# Designing a nanobody against an FxLYD domain protein

The target is an FxLYD domain-containing protein from Streptomycetaceae, possibly a single domain of it: MTAGAADSGGRIPVDVTATNHGSDTADFTVAVDFQDASGNLLDATVASVDQVGAGQSKTVTVHSNRSLSGTVSVQVASALRH

The starting nanobody, numbered sequentially along its chain, is: QVQLVETGGGLVQAGGSLRLSCAASGRTSSIELMAWFRQAPGTEREFVALIFDFGYARYADSVKGRFVISRDNDKNMAYLQMNSLKSEDTAIYYCGAGRLNRPLSILDEDYYDYWGQGTQVTVSS

The predicted pose of the binder on its target:
């Protein structure tokens, strides 16, 4: 994943890539946390990455849904959706 | 079209434990995200914990290490195990349910489309 600079509204974009190592087209759920320097949870958001073909990768951008300032660290979790 | 019912609230001494349950019924196949929020008198409803259908969980800082959220997808249940309870945990606890792909923070009550009626938790010293 790649986190970008905050936009003029303080929203932080994160590029997330889902890679399908399986043999069938799959959908993925992506959860993104935004934490301060102390590990406090500032925001969290979720998106889908759908219709990723076998052996393919698909990138989506997920934004924070709150205005965030200061040092922000980002964590990403994804899972196959059945 | 989804109904949520909370149970398990009650009176408990500080340091004690309670386990809340949230039963979902109706069109439950579309519920990817379940959460617990709480509201004390004179305050806004605040985020406590959330859990995705794949088991990934997040907690408010004030409850981290003391509360554990879990869910049973086959039974359409979510649970909140509350340990080491403090008087500050006294509130009405609400179960919420939501779907993915909304342009809102999952920490905000506005994200969740469905709510139960709430269950009272009272922690006495």
């Amino acid at each position: 994943m790649t986190a970008g600079a905050a936009d003029s509204g303080g929203r932080i974009p994160v590029d997330v890539t889902a890679t399908n190592h399986g043999s069938d087209t799959a959908d993925f759920t992506v959860a993104v946390d935004f934490q301060d320097a102390s590990g406090n949870l500032l925001d969290a958001t979720v998106a889908s990455v759908d219709q990723v073909g076998a052996g393919q990768s698909k990138t989506v951008t997920v934004h924070s849904n709150r205005s965030l300032s200061g040092t922000v660290s980002v964590q990403v979790a994804s899972a196959l959706r059945h | 079209q989804v109904q949520l019912v909370e149970t398990g609230g009650g009176l408990v001494q500080a340091g004690g434990s309670l386990r809340l349950s949230c039963a979902a019924s109706g069109r439950t196949s579309s519920i990817e995200l379940m959460a617990w929020f709480r509201q004390a008198p004179g305050t806004e409803r605040e985020f406590v914990a959330l859990i995705f259908d794949f088991g990934y969980a997040r907690y408010a800082d004030s409850v981290k290490g003391r509360f554990v959220i879990s869910r049973d997808n086959d039974k359409n249940m979510a649970y909140l195990q509350m340990n080491s309870l403090k008087s500050e945990d006294t509130a009405i606890y609400y179960c919420g349910a939501g779907r993915l792909n909304r342009p809102l923070s999952i920490l905000d009550e506005d994200y969740y489309d469905y709510w139960g009626q709430g269950t009272q938790v009272t922690v006495s010293s």

All structures and changes in binding described here are computational predictions, not experimental observations.

## The CDR loops along target D33 to R66

The first variant makes two replacements in the binder's CDR3, P103E and L107R, and is predicted to bind much more weakly than the starting design, which remains the reference (the best design so far). P103 only grazes target N65, whereas L107 nestles among target L41, D43, A44 and R66. The variant cannot be placed reliably on the target. A positive arginine beside target R66 is a plausible cause, but the two replacements are not separated here.

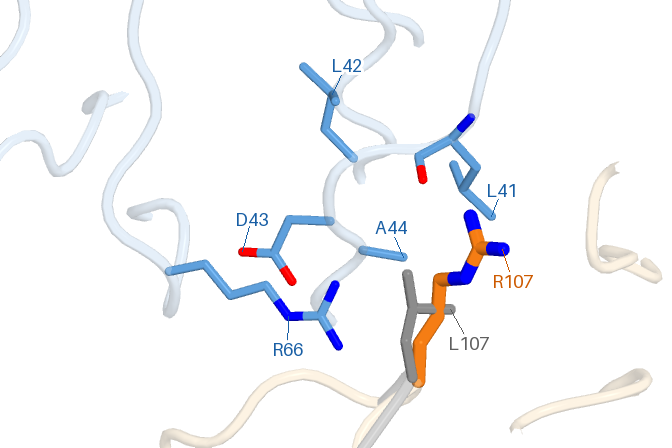
L107R is overlaid on the reference pose, with the old side chain in gray, the new one in orange, and target L41, L42, D43, A44 and R66 in blue. The close-ups each come from a single predicted structure, whose polar contacts are dashed; a bond that most other predictions lack is treated as absent in the text.

With F54I in CDR2 and S105R in CDR3, predicted binding is also much weaker. In the reference, F54 rests on target T29 and A79, while S105 hydrogen-bonds to target D43 and lies against target R66. No dependable binding mode emerges, which could reflect the missing ring, a bulky positive charge next to target R66, or both.

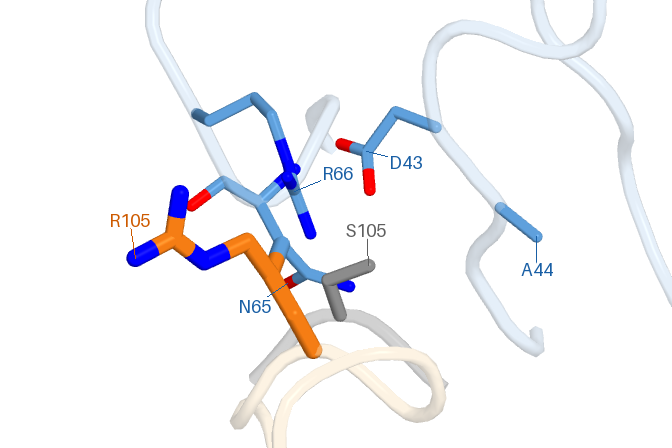
S105R is shown with target D43, A44, N65 and R66.

R58N, in CDR2, is predicted to be neutral and is not kept. Arginine forms a salt bridge with target D33 and touches target L41; asparagine reaches both, with a hydrogen bond in place of the salt bridge. Elsewhere, binder N101 loses its hydrogen bond to the backbone of target S48. An uncharged polar partner seems sufficient for target D33.

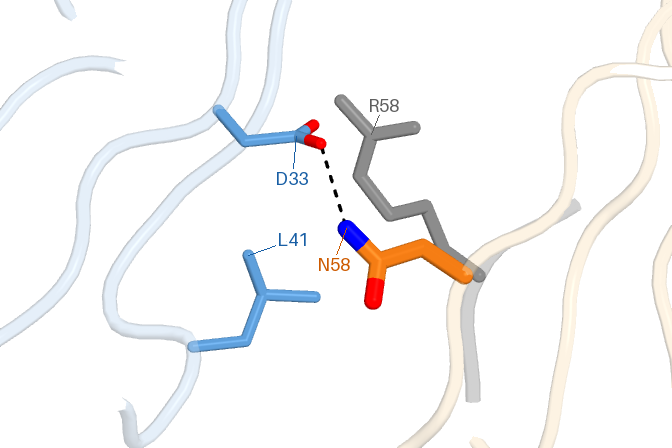
R58N is shown with target D33 and L41.

## CDR3 and the target strand around A44

The CDR3 pair L100H and L107Q is predicted to be strongly deleterious. L100 normally covers target T29 and V46, and L107 occupies the patch around target L41 and A44. The variant has no trustworthy pose. Both replacements put polar groups where leucine supplies nonpolar packing, so either may be responsible.

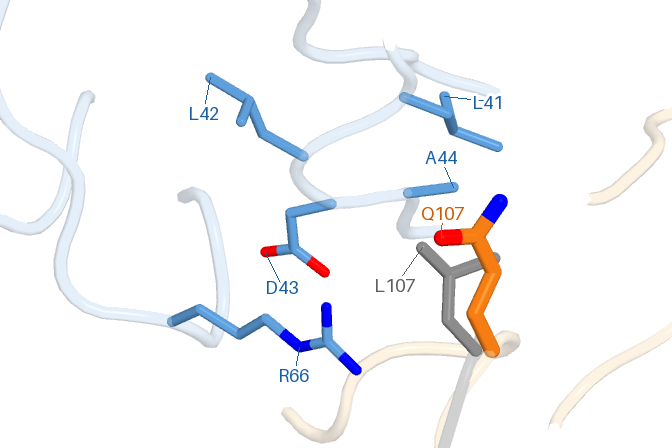
L107Q is overlaid on the reference pose beside target L41, D43, A44 and R66.

The I106L variant is predicted to bind more tightly and becomes the reference. Both residues make a backbone-to-backbone hydrogen bond with target A44 and pack against it, but leucine also reaches target T45. Moving the side-chain branch one carbon outward may improve the fit along this strand. The gain comes despite lost contacts between binder F52 and target V46, binder L100 and target T29, and binder N101 and the backbone of target S48.

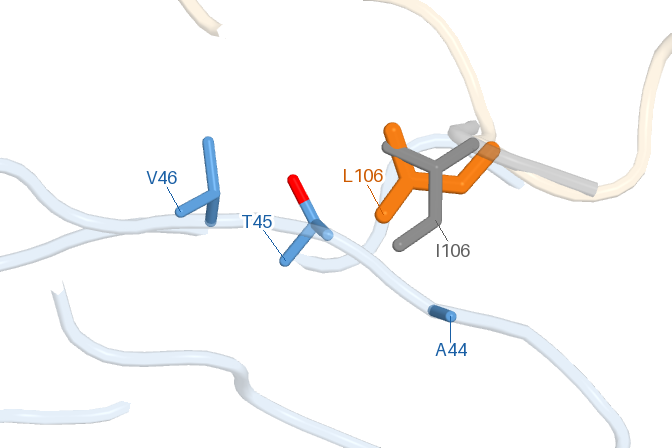
I106L is shown with target A44, T45 and V46.

S105D makes predicted binding much weaker. In this reference, the serine hydrogen-bonds to both target D43 and target R66, while the aspartate variant finds no reliable placement. Aspartate might appear a good partner for the arginine, but it cannot ordinarily donate a hydrogen bond, and its charge probably repels target D43.

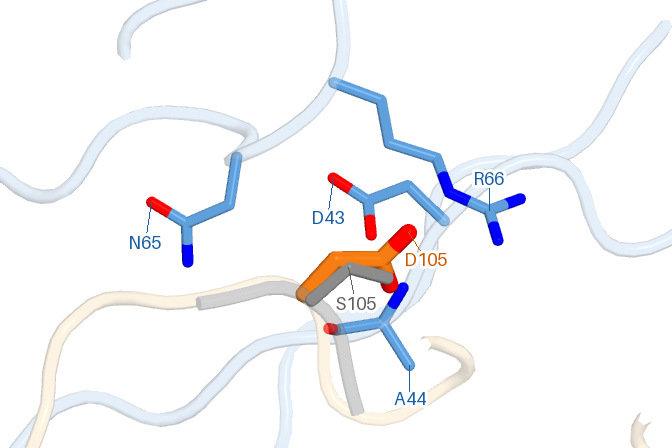
S105D is overlaid on the reference pose beside target D43, A44, N65 and R66.

Combining L106Y with D108S is predicted to be highly deleterious. The replacements remove the leucine lying on target A44 and T45 and the aspartate that forms a salt bridge with target R66. The resulting complex is too uncertain to interpret. Tyrosine may be too large for the site, and serine cannot supply the charge pairing, but their separate costs are unknown.

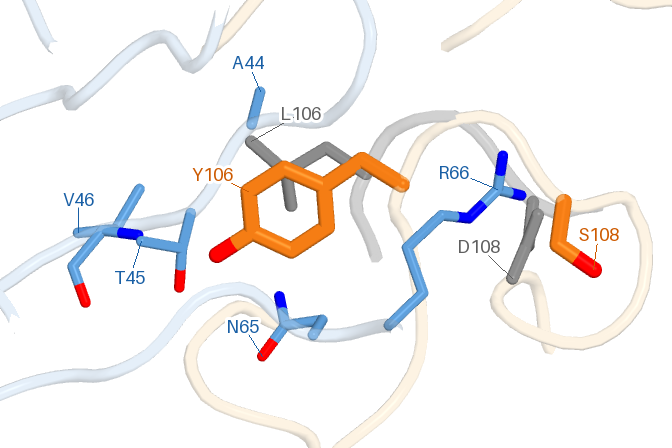
L106Y and D108S are shown with target A44, T45, V46, N65 and R66.

## The target surface at T29, A31 and V46

A variant carrying L100Y and N101D in CDR3 is predicted to bind more tightly, and both replacements join I106L in the reference. L100 touches only target V46, whereas Y100 spans target T29 and V46, and binder F52 regains its contact with that valine. Neither N101 nor D101 holds a persistent contact. The broader ring offers a reasonable explanation, although a contribution from the aspartate cannot be excluded.

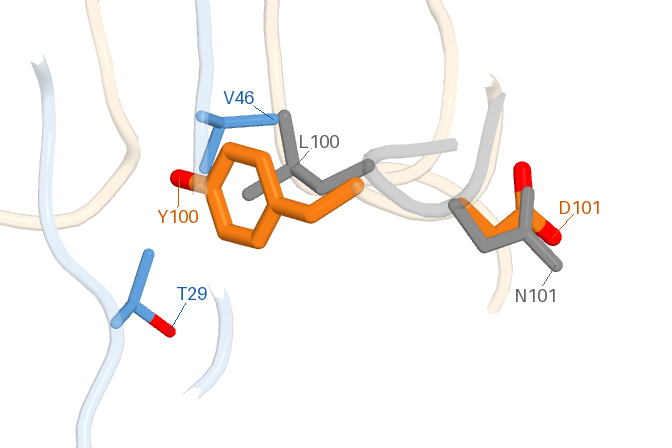
L100Y and N101D are shown with target T29 and V46.

Predicted binding is weaker with F52L in CDR2. Phenylalanine lies across target A31 and V46, but leucine only brushes the alanine. New hydrogen bonds from binder D101 to the side chain and backbone of target S48 do not make up the difference. These small nonpolar target residues appear to need the reach of a ring.

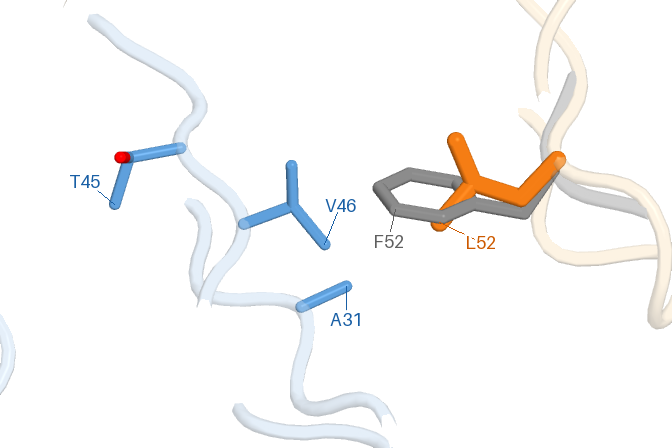
F52L is shown with target A31, T45 and V46.

The nearby replacement F54P is predicted to be strongly deleterious. F54 now covers target T29, A77 and A79, and proline keeps no lasting contact with any of them. Binder R58 also loses a hydrogen bond to target Q75. The loss of aromatic packing is the likely cause, and proline's restricted backbone may disturb the loop as well.

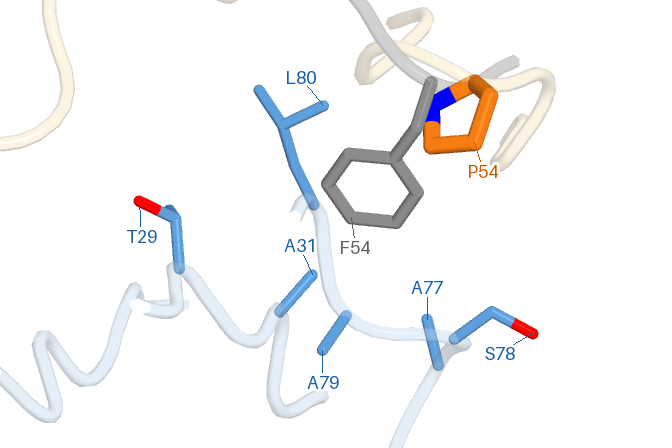
F54P is shown with target T29, A31, A77, S78, A79 and L80.

When F54V is paired with R58N, the nanobody is predicted to bind much more weakly. Valine touches target L80 instead of the patch formed by target T29, A77 and A79. N58 retains target L41 and hydrogen-bonds to target D33, but gives up the salt bridge and the bond to target Q75. Since R58N alone is neutral in the starting design, suspicion falls mainly on the loss of F54, though the background differs.

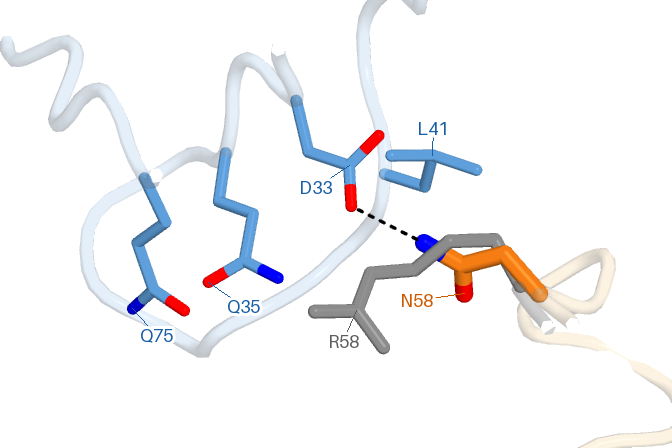
R58N is shown with target D33, Q35, L41 and Q75.

## Around target D33, L41 and the N65–R66 loop

Y56D in CDR2 together with S105Y in CDR3 gives much weaker predicted binding. Y56 sits against target A31, D33 and A77 and hydrogen-bonds to the aspartate, while S105 fits beside target D43 and R66. The variant yields no credible pose. D56 would bring a negative charge toward target D33, and Y105 may crowd a site suited to serine, so either could do the damage.

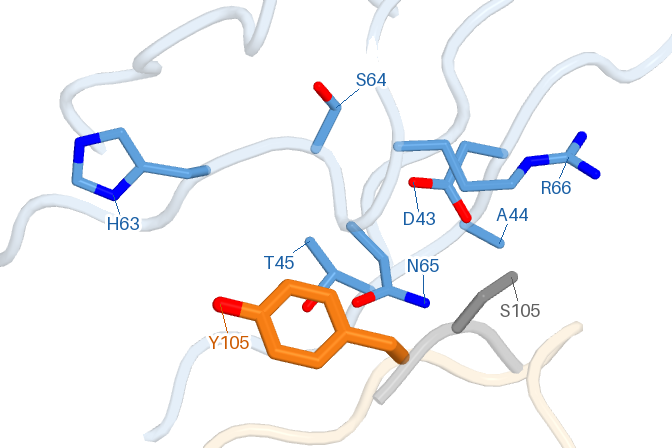
S105Y is shown with target residues including D43, A44, N65 and R66.

On its own, L107N is predicted to be severely deleterious. Leucine contacts target L41, D43, A44 and R66, and with asparagine the nanobody no longer settles into a clear position. This single replacement isolates the importance of position 107. Despite its charged residues, the patch seems to favor a nonpolar partner, perhaps because aspartate and arginine also offer carbon atoms for packing.

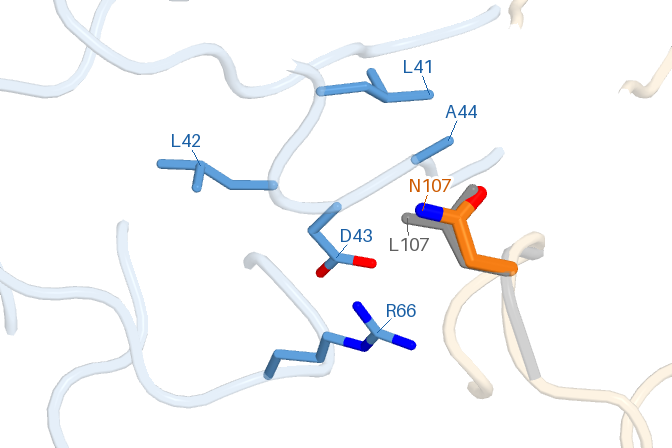
L107N is overlaid on the reference pose beside target L41, D43, A44 and R66.

L104M, also in CDR3, leaves predicted binding essentially unchanged, and the reference keeps leucine. Both residues hydrogen-bond to target N65 through their own backbone. That interaction does not require a particular side chain, which probably explains the tolerance.

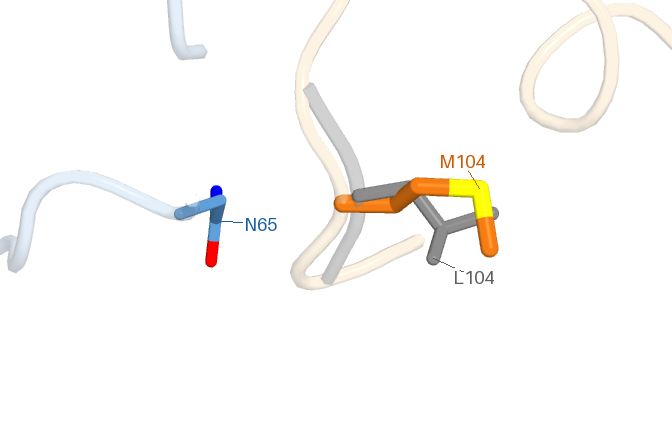
L104M is shown with target N65.

The variant with Y59T in CDR2 and L107I in CDR3 is predicted to bind more weakly. Y59 has only a glancing contact with target L41, and threonine has no consistent one. Isoleucine at 107 keeps target D43 and R66 but loses target L41 and A44, and binder R58 no longer bonds to target Q75. Shape therefore seems to matter at 107 alongside hydrophobicity, although Y59T may share the cost.

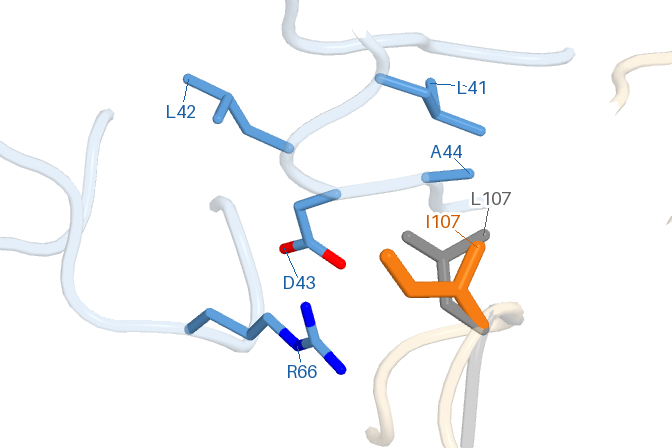
L107I is shown with target L41, L42, D43, A44 and R66.

Together, R58N and P103E are predicted to be beneficial, and this variant becomes the reference. N58 stays against target L41, trades the salt bridge with target D33 for a hydrogen bond, and loses the bond to target Q75. E103, like the proline before it, scarcely meets target N65. These contacts do not explain the gain, and neither replacement is tested alone in this background. Both also occur in earlier pairs that fare badly, so a poor pair need not condemn each of its members.

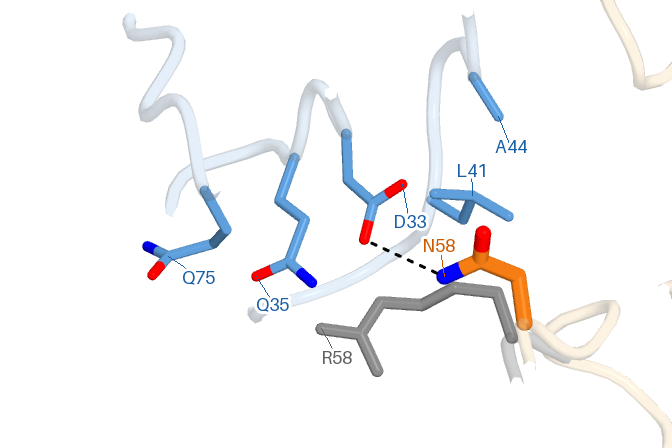
R58N is shown with target D33, Q35, L41, A44 and Q75.

## The interface as a whole

The best design carries R58N, L100Y, N101D, P103E and I106L. It has a confidently modelled interface and is predicted to bind much more tightly than the starting nanobody.

Its sequence is: QVQLVETGGGLVQAGGSLRLSCAASGRTSSIELMAWFRQAPGTEREFVALIFDFGYANYADSVKGRFVISRDNDKNMAYLQMNSLKSEDTAIYYCGAGRYDRELSLLDEDYYDYWGQGTQVTVSS

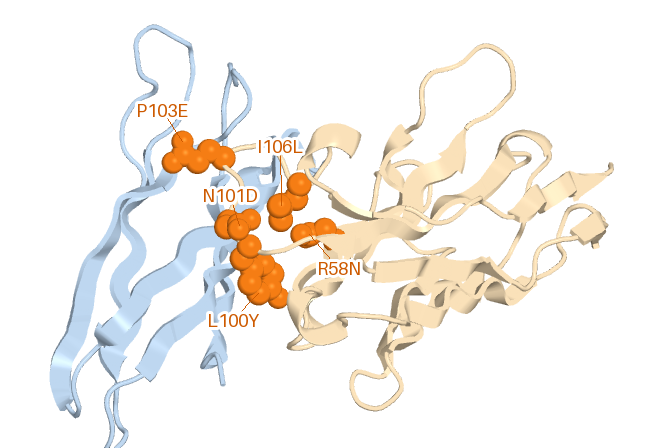
The final complex is shown with the target in pale blue, the binder in pale orange, and side chains that differ from the start as orange spheres.

The predictions favor aromatic side chains over the small residues of the target's strands: binder F52 on target A31 and V46, and binder F54 on target T29, A77 and A79. Binder Y56 and Y100 extend this cover, although their support comes only from paired replacements. In CDR3, leucine is favored at 106, where the backbone bonds to target A44, and at 107, where the side chain reaches target L41 and A44.

Around this packing, the preferred design has a small hydrogen-bond donor, S105, beside target D43 and R66, and an acidic D108 paired with that arginine. Binder position 58 can meet target D33 with either arginine or asparagine, and position 104 accepts methionine as readily as leucine. The predictions argue against smaller aliphatic residues at 52 and 54, polar or charged residues at 107, and negative charge at 105. Bulky residues at 105 or 106 also look unfavorable, though less certainly, since they appear only alongside other replacements.